Designing a nanobody against a bacterial class I SAM-dependent methyltransferase

The target is a bacterial class I SAM-dependent methyltransferase, with the sequence: MQLNRLEFLAMNNPLRRMHLRFIELRAFQKLLNRHNITLQGKILLDAACGSGYSLRLLQKTFKPKNLIGFDFMPAQARLARRFKGQASYFLGDATQLPLVDELFDGLFAFGMLHHVENWQGAVQEFYRVLSPGGYLLVEEPSRSVVNFFGTYFGFEFPVQGQFEWHEFENVLEKSGFKKIACKNLYCSCLRFYLFQKPLAK

The starting nanobody, numbered sequentially along its chain, is: QVQLQESGGGLVQAGGSLRLSCAASGSISNIAQRGWYRQAPGKLRELVAAIRRKGTIHYADSVKGRFTISRDNAKNTVYLQMNSLKAEDTAVYYCNAFVREGGRIDAYWGQGTQVTVSS

Predicted structure:
């Protein structure tokens, strides 16, 4: 799949970075704080971390013991630069993570699943690599927002990535996640979820 | 409480080969995955190859067909055979281990070994 220049610029611009820093990360922090969850000093994964800006934010915010990020776009990997606090990186497919079962305490997915054709397979991999009791923090735009950018701005999204909220939630729960909380922004154009992998019995 | 020591780095001409070794010592009975990462100047540390306890192997696309990860469980050592080396393979190579300890997994890293590929 080819990204057009408009799609690439939409992912790699100062407004996107400010939105990540001041809106998206803050929404996740509020969900975590409301539920008395700490991810400080934990092992974290940043799914589709792009050029690494969200990795820098996660490093600064949580000071994780280990931070791993990945993206599937080679152009994003070439833009990734070293920063203080060190993170590990791989170029790869969300449906086949080269990582051991039950590694992460927290997994952040900043608006990435609607780009993944087999997003249900990615959810299964997220479940696999999360430790028992680990948290999935996922943000997604509404189906109508995805359709809007596809229709009027020529963005290409996989057909399977055009899901409704209830459809998305059903797949997450069928995969074994428990929904802890969610939060809507922009009149329900954007939704933030906190899911948890059940504790081992 | 796992210590990892890399060896085998050095200077090699393009097209050449090197074999890296990573010996593990300490509390090694519950190592779930071993791997090699590399860090070029100014770049993040990137995955090169990994091998899970069950034998499943992964390679980065940039090294597939040229690099081979293997292990010797009797010596608690993993190897990275690097063939057909290119200038872009120049980096500090780190081995790592993911170790299951008391119901959770921790990551351990070696100190790194320099690989330099000259043209």
């Amino acid at each position: 799949m080819q990204l057009n220049r408009l799609e690439f610029l939409a992912m790699n611009n100062p407004l996107r970075r400010m939105h990540l820093r001041f809106i998206e990360l803050r929404a996740f922090q509020k969900l975590l704080n409301r539920h008395n969850i700490t991810l400080q000093g934990k092992i974290l994964l940043d799914a589709a971390c792009g050029s690494g800006y969200s990795l820098r934010l996660l490093q600064k915010t949580f000071k994780p013991k280990n931070l791993i990020g990945f993206d599937f776009m080679p152009a994003q990997a070439r833009l990734a630069r070293r920063f203080k606090g060190q993170a590990s990186y791989f170029l790869g497919d969300a449906t086949q993570l080269p990582l051991v079962d039950e590694l992460f305490d927290g997994l952040f997915a900043f608006g990435m699943l609607h780009h993944v054709e087999n997003w249900q397979g990615a959810v299964q991999e997220f479940y696999r690599v999360l430790s028992p009791g680990g948290y999935l923090l996922v943000e997604e735009p509404s189906r109508s927002v995805v359709n809007f950018f596809g229709t009027y701005f020529g963005f290409e999204f996989p057909v399977q990535g055009q899901f409704e909220w209830h459809e998305f939630e059903n797949v997450l729960e069928k995969s074994g996640f428990k929904k802890i909380a969610c939060k809507n922004l922009y009149c329900s154009c954007l939704r933030f979820y906190l899911f948890q992998k059940p504790l081992a019995k | 409480q796992v210590q990892l020591q890399e060896s085998g780095g050095g200077l090699v001409q393009a097209g050449g080969s090197l074999r890296l070794s990573c010996a593990a010592s300490g509390s090694i009975s519950n190592i779930a995955q071993r791997g090699w990462y590399r860090q070029a100047p100014g770049k993040l540390r990137e995955l090169v190859a990994a091998i899970r306890r069950k034998g499943t192997i992964h390679y980065a696309d940039s090294v597939k067909g040229r690099f081979t990860i293997s292990r010797d469980n009797a010596k608690n050592t993993v190897y990275l055979q690097m063939n057909s080396l290119k200038a872009e393979d120049t980096a500090v190579y780190y081995c790592n281990a993911f170790v299951r300890e008391g119901g959770r997994i921790d990551a351990y890293w070696g100190q790194g070994t320099q690989v330099t590929v000259s043209s």

All structures and binding effects here are computed rather than measured.

Round 1 makes R52N in CDR2 with F98R and A107R in CDR3. Relative to the starting baseline, they are predicted to make a far poorer binder. No reliable pose emerges, so we can only reason from the old contacts. Binder R52 hydrogen-bonds to the backbone of target L97 and L99, F98 rests on target V100 and L103, and A107 grazes target N66. Placing charge against hydrophobic residues may be costly, but no single mutation can be blamed.

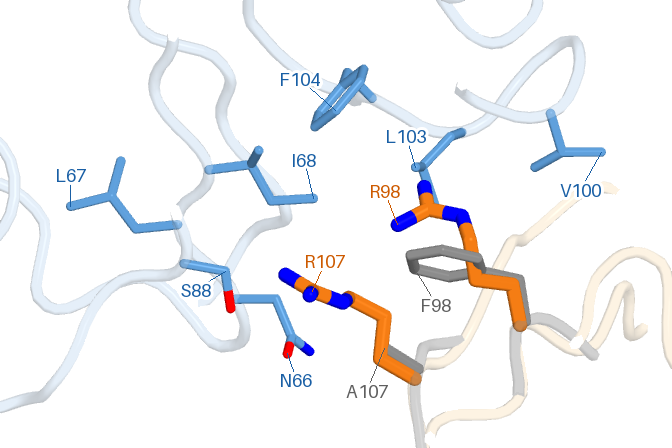
F98R and A107R laid onto the baseline pose near target N66, V100 and L103, with old side chains gray, new ones orange and target residues blue. Dashes in these pictures mark polar contacts in a single prediction; a bond that most other predictions lack is treated as absent in the text.

Round 2 combines R100K, R104N and D106Y in CDR3. Carrying these, the binder is expected to bind far worse than the baseline. Binder R100 and D106 form salt bridges with target E102 and K65, while R104 lies near the like charge of target K42. Tyrosine cannot replace an acid in a salt bridge, which may matter, though the variant's placement is too uncertain to tell.

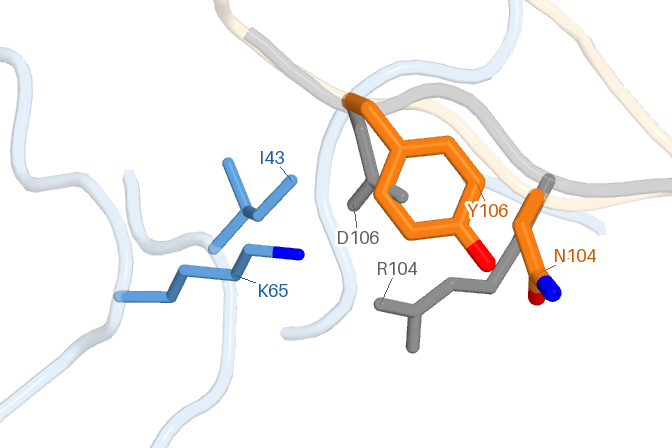
R104N and D106Y laid onto the baseline pose near target I43 and K65.

Round 3 tries A107I alone. With it included, the binder is predicted to outbind the baseline. Where alanine only grazes target N66, isoleucine packs against both that strand residue and target L103, probably filling space left empty. Binder F98 also gains contact with target L99, while binder Q33 loses its hydrogen bond to the backbone of target V100. A107I joins the baseline.

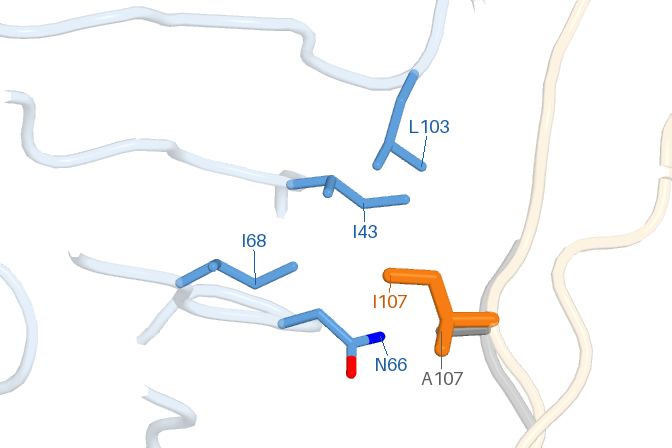
A107I beside target N66, I68 and L103.

Round 4 sets a variant with Q33V in CDR1, H58V in CDR2 and F98W against the baseline: its predicted binding is far weaker. The original three residues cover the target loop from P98 to L103, with binder Q33 hydrogen-bonding to the backbone of target P98. Valine cannot make that side-chain bond and tryptophan may crowd the loop, but there is no dependable pose to check either idea.

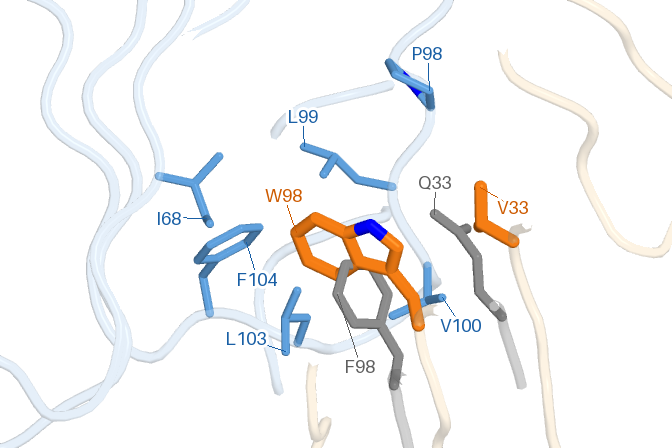
F98W and Q33V near target P98, L99, V100 and L103.

In round 5, H58Y, F98R and D106Y together make a far poorer predicted binder than the baseline. Again the complex cannot be modelled with confidence. The mutations alter a contact with target P98, put charge against target L99, V100 and L103, and remove the partner of target K65. F98R and D106Y are recurring suspects, though neither is isolated.

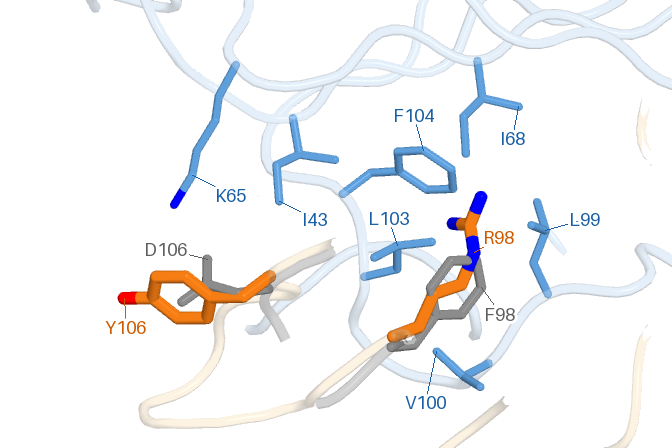
F98R and D106Y laid onto the baseline pose near target K65, V100 and L103.

Round 6 tests H58W. Carrying it, the binder is expected to bind much like the baseline, which stays. Tryptophan lies against target P98 as histidine does, and proline is a natural partner for flat rings. Elsewhere, binder framework residues G42 and K43 lose hydrogen bonds to target R82 and R78, and binder L44 loses contact with target R81. The larger ring seems tolerated, without net benefit.

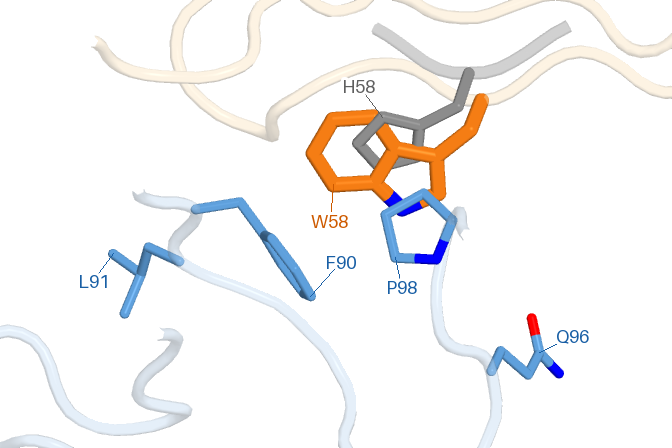
H58W beside target F90, Q96 and P98.

Round 7 introduces F98Y. As long as it is present, the binder is predicted to underperform the baseline. Tyrosine keeps contact with target V100 and L103 but loses target L99. The only chemical difference is a hydroxyl, so we infer that this hydrophobic site accommodates extra polarity or bulk poorly.

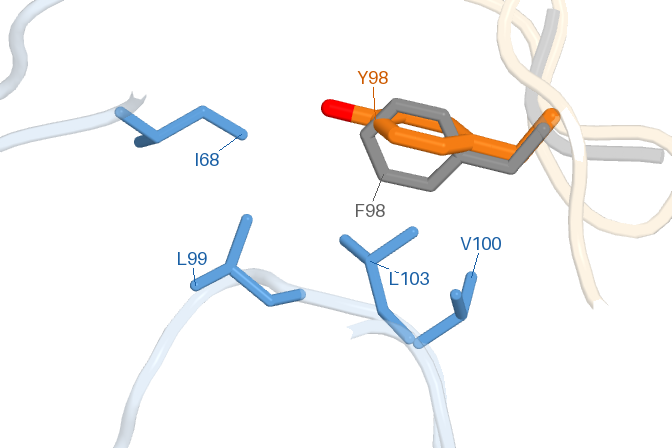
F98Y among target I68, L99, V100 and L103.

Round 8 compares the R100S variant with the baseline: they are predicted to bind about equally. The salt bridge to target E102 disappears, and serine finds no lasting contact. This pair apparently contributes little, perhaps because water competes well for both charges. The baseline keeps R100.

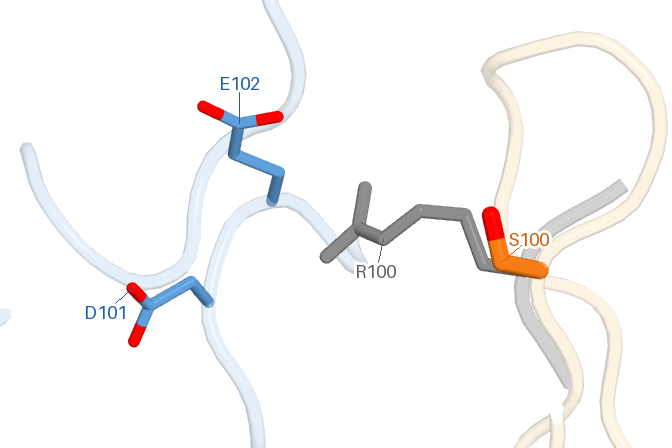
R100S near target D101 and E102.

Round 9 brings together R52F, H58F and the CDR3 mutation I105V. Relative to the baseline, they give a roughly equivalent predicted binder, and none is kept. Binder F52 trades arginine's backbone hydrogen bonds for packing on target P98, L99 and V100, and removes a positive charge near target R128. Binder F58 still meets target P98, and V105 still meets target V100 and L103. Binder Q33 regains its bond to target V100, while binder K43 and R45 lose theirs to target R78 and S88. Gains and losses may cancel.

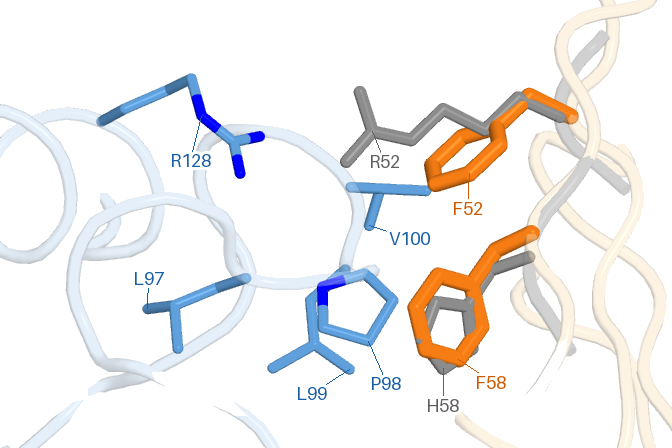
R52F and H58F near target P98, L99, V100 and R128.

Round 10 makes I107M. Carrying it, the binder is predicted to bind far worse than the baseline. Methionine keeps contact with target N66 but reaches target I68 instead of L103. Binder R45 and W109 also lose hydrogen bonds to target S88 and N66. Hydrophobicity alone is apparently insufficient here: compact, branched isoleucine seems to fit where a longer, flexible chain disturbs its neighbors.

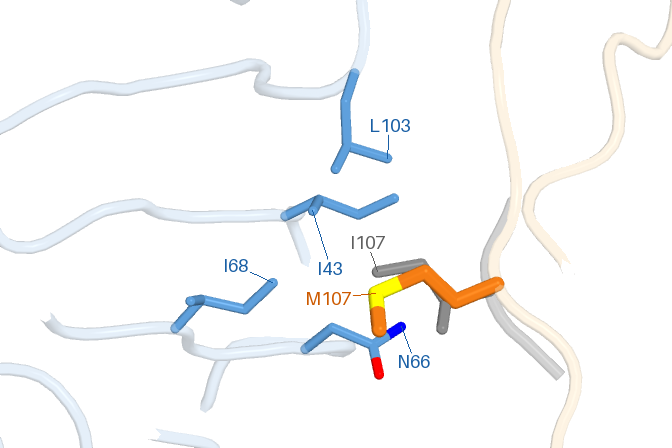
I107M beside target N66, I68 and L103.

Round 11 combines Q33W, F98W and R104L. With these included, the binder is expected to fall far short of the baseline. No trustworthy pose is found. Two bulky rings replace residues that both touch target V100, and leucine removes the salt bridge that binder R104 makes with target D105 in the current baseline. Crowding and lost charge pairing are both plausible causes.

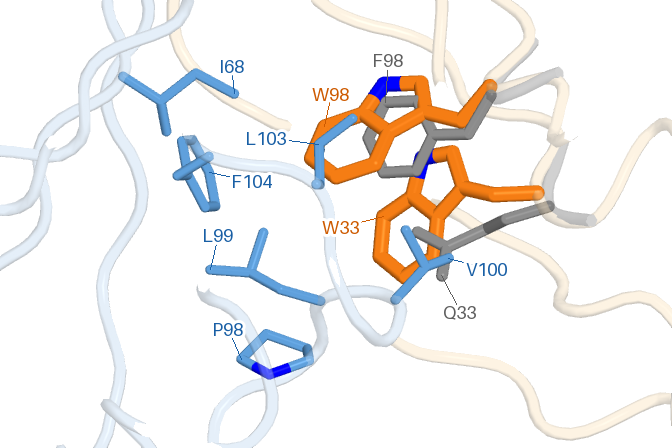
F98W and Q33W near target P98, V100 and L103.

Round 12 pits F98Q, R100L and I107N together against the baseline: the variant's predicted binding is far weaker, and its pose is uncertain. Binder F98 and I107 both pack on target L103, and both become polar amides. Since round 8 suggests that the salt bridge to target E102 is dispensable, lost hydrophobic packing is the likelier explanation.

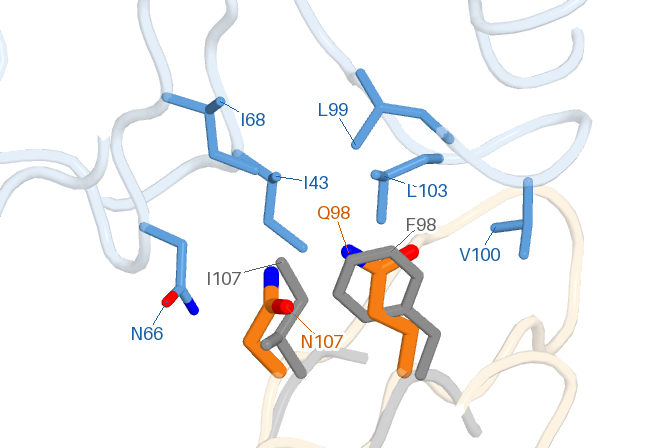
F98Q and I107N laid onto the baseline pose near target N66, V100 and L103.

In round 13, R52Y makes a poorer predicted binder than the baseline. Tyrosine packs on target P98 and V100 and hydrogen-bonds to the backbone of target L99, but arginine's bond to target L97 is gone. Binder Q33 switches its backbone partner from target P98 to V100. These contacts look reasonable and do not clearly explain the decline.

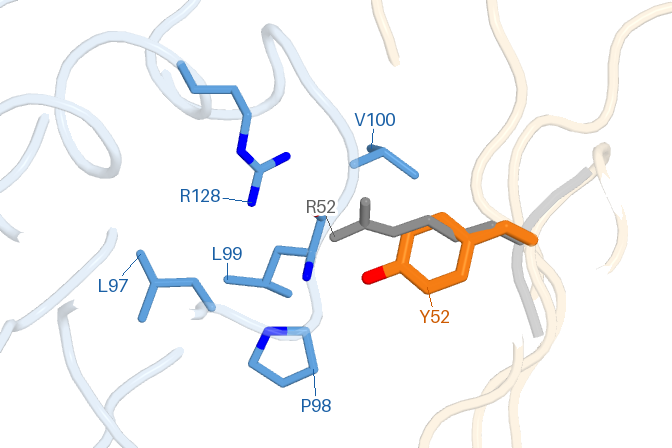
R52Y near target L97, P98, L99 and V100.

Round 14 tests I105L. Carrying it, the binder is expected to bind worse than the baseline. Both isomers touch target V100 and L103, so the contact partners offer no explanation. Branching at the beta carbon, which isoleucine and valine share and leucine lacks, may suit the local shape.

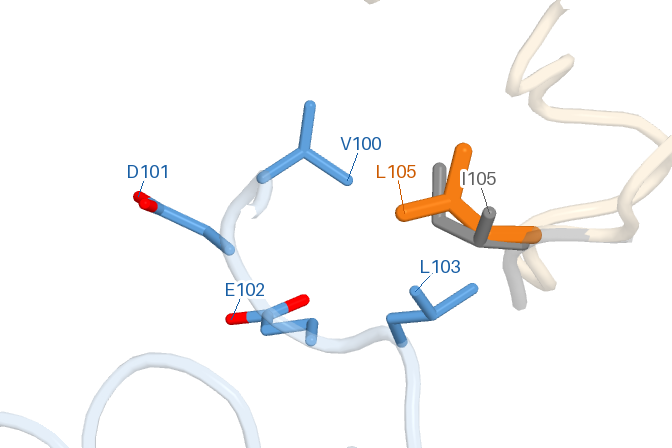
I105L beside target V100 and L103.

Round 15 pairs R52Y with G103S and R104K in CDR3. With all three, the binder is predicted to underperform the baseline. Binder Y52 packs on target P98 and V100 and bonds to the backbone of target P98 and L99, while binder Q33 loses its bond to target P98. Binder S103, like glycine, only brushes target P132, and K104 keeps just a marginal contact with target D105 in place of a salt bridge. The result echoes R52Y alone, leaving the other mutations' effects unclear.

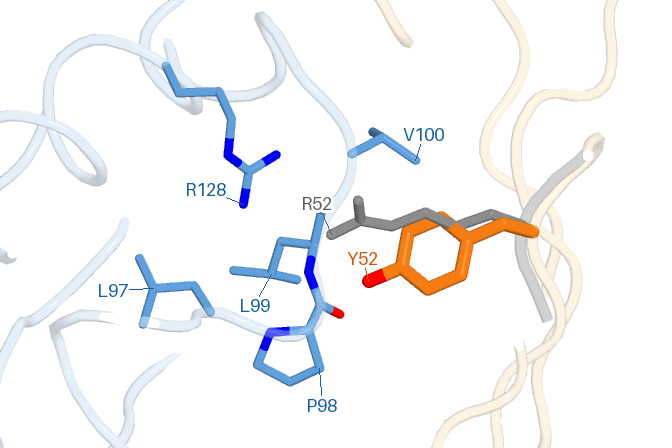
R52Y near target P98, L99 and V100.

Round 16 compares a variant carrying Q33G, R52F and I105V with the baseline: it is predicted to bind tighter. Glycine gives up the hydrogen bond to target P98 and scarcely touches target V100, but neighboring binder A32 now packs on that valine. Binder F52 covers target P98, L99 and V100, V105 touches only target L103, and F98 loses target L99. Round 9 shares R52F and I105V without a gain, so removing the side chain at binder position 33 may let the hydrophobic surfaces settle together. That round also carries H58F, however, so the credit belongs to the combination. All three mutations join the baseline.

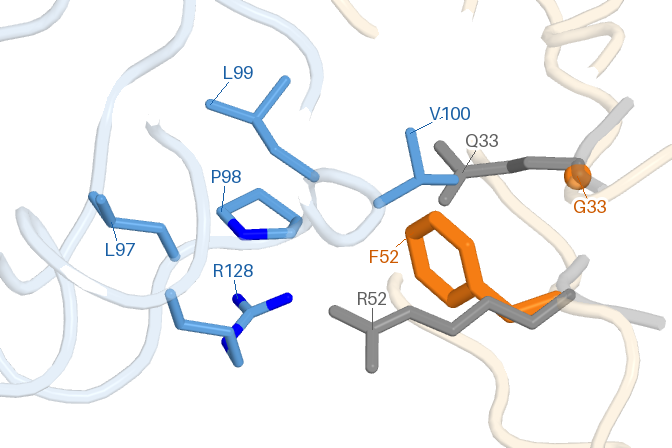
R52F and Q33G near target P98, L99 and V100.

The best design overall carries Q33G, R52F, I105V and A107I. It has a confidently modelled interface and is predicted to bind far better than the start. Its sequence is: QVQLQESGGGLVQAGGSLRLSCAASGSISNIAGRGWYRQAPGKLRELVAAIFRKGTIHYADSVKGRFTISRDNAKNTVYLQMNSLKAEDTAVYYCNAFVREGGRVDIYWGQGTQVTVSS

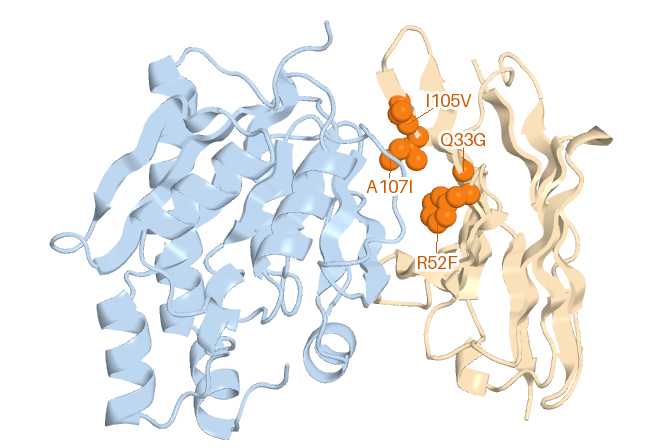
The final complex, with the target pale blue, the binder pale orange and side chains that differ from the start as orange spheres.

What does this target want? The predictions favor closely fitted hydrophobic cover for its loop residues P98, L99, V100 and L103. On the binder, that means phenylalanine at 98, isoleucine at 107 and a beta-branched residue at 105. Phenylalanine at 52 is favored in combination with glycine at 33 and valine at 105, and position 58 accepts histidine or a larger ring.

The binder's framework supplies the other part of the modelled interface, although no round mutates it. Binder R45 and L47 make backbone hydrogen bonds with target strand residue Y89, Y37 and W109 pack on target S88, and L44 meets target R81, F83 and Y89. Among the salt bridges, binder R100 appears dispensable. Binder R104 and D106, paired with target D105 and K65, are prudent to keep, though neither is tested alone.

The predictions argue against tyrosine at binder position 52 or 98, leucine at 105 and methionine at 107. Charged, amide or bulkier replacements for binder F98 are also suspect, with the caveat that they appear only alongside other mutations. At this hydrophobic loop, the predicted preference is for the right shape more than for greater size.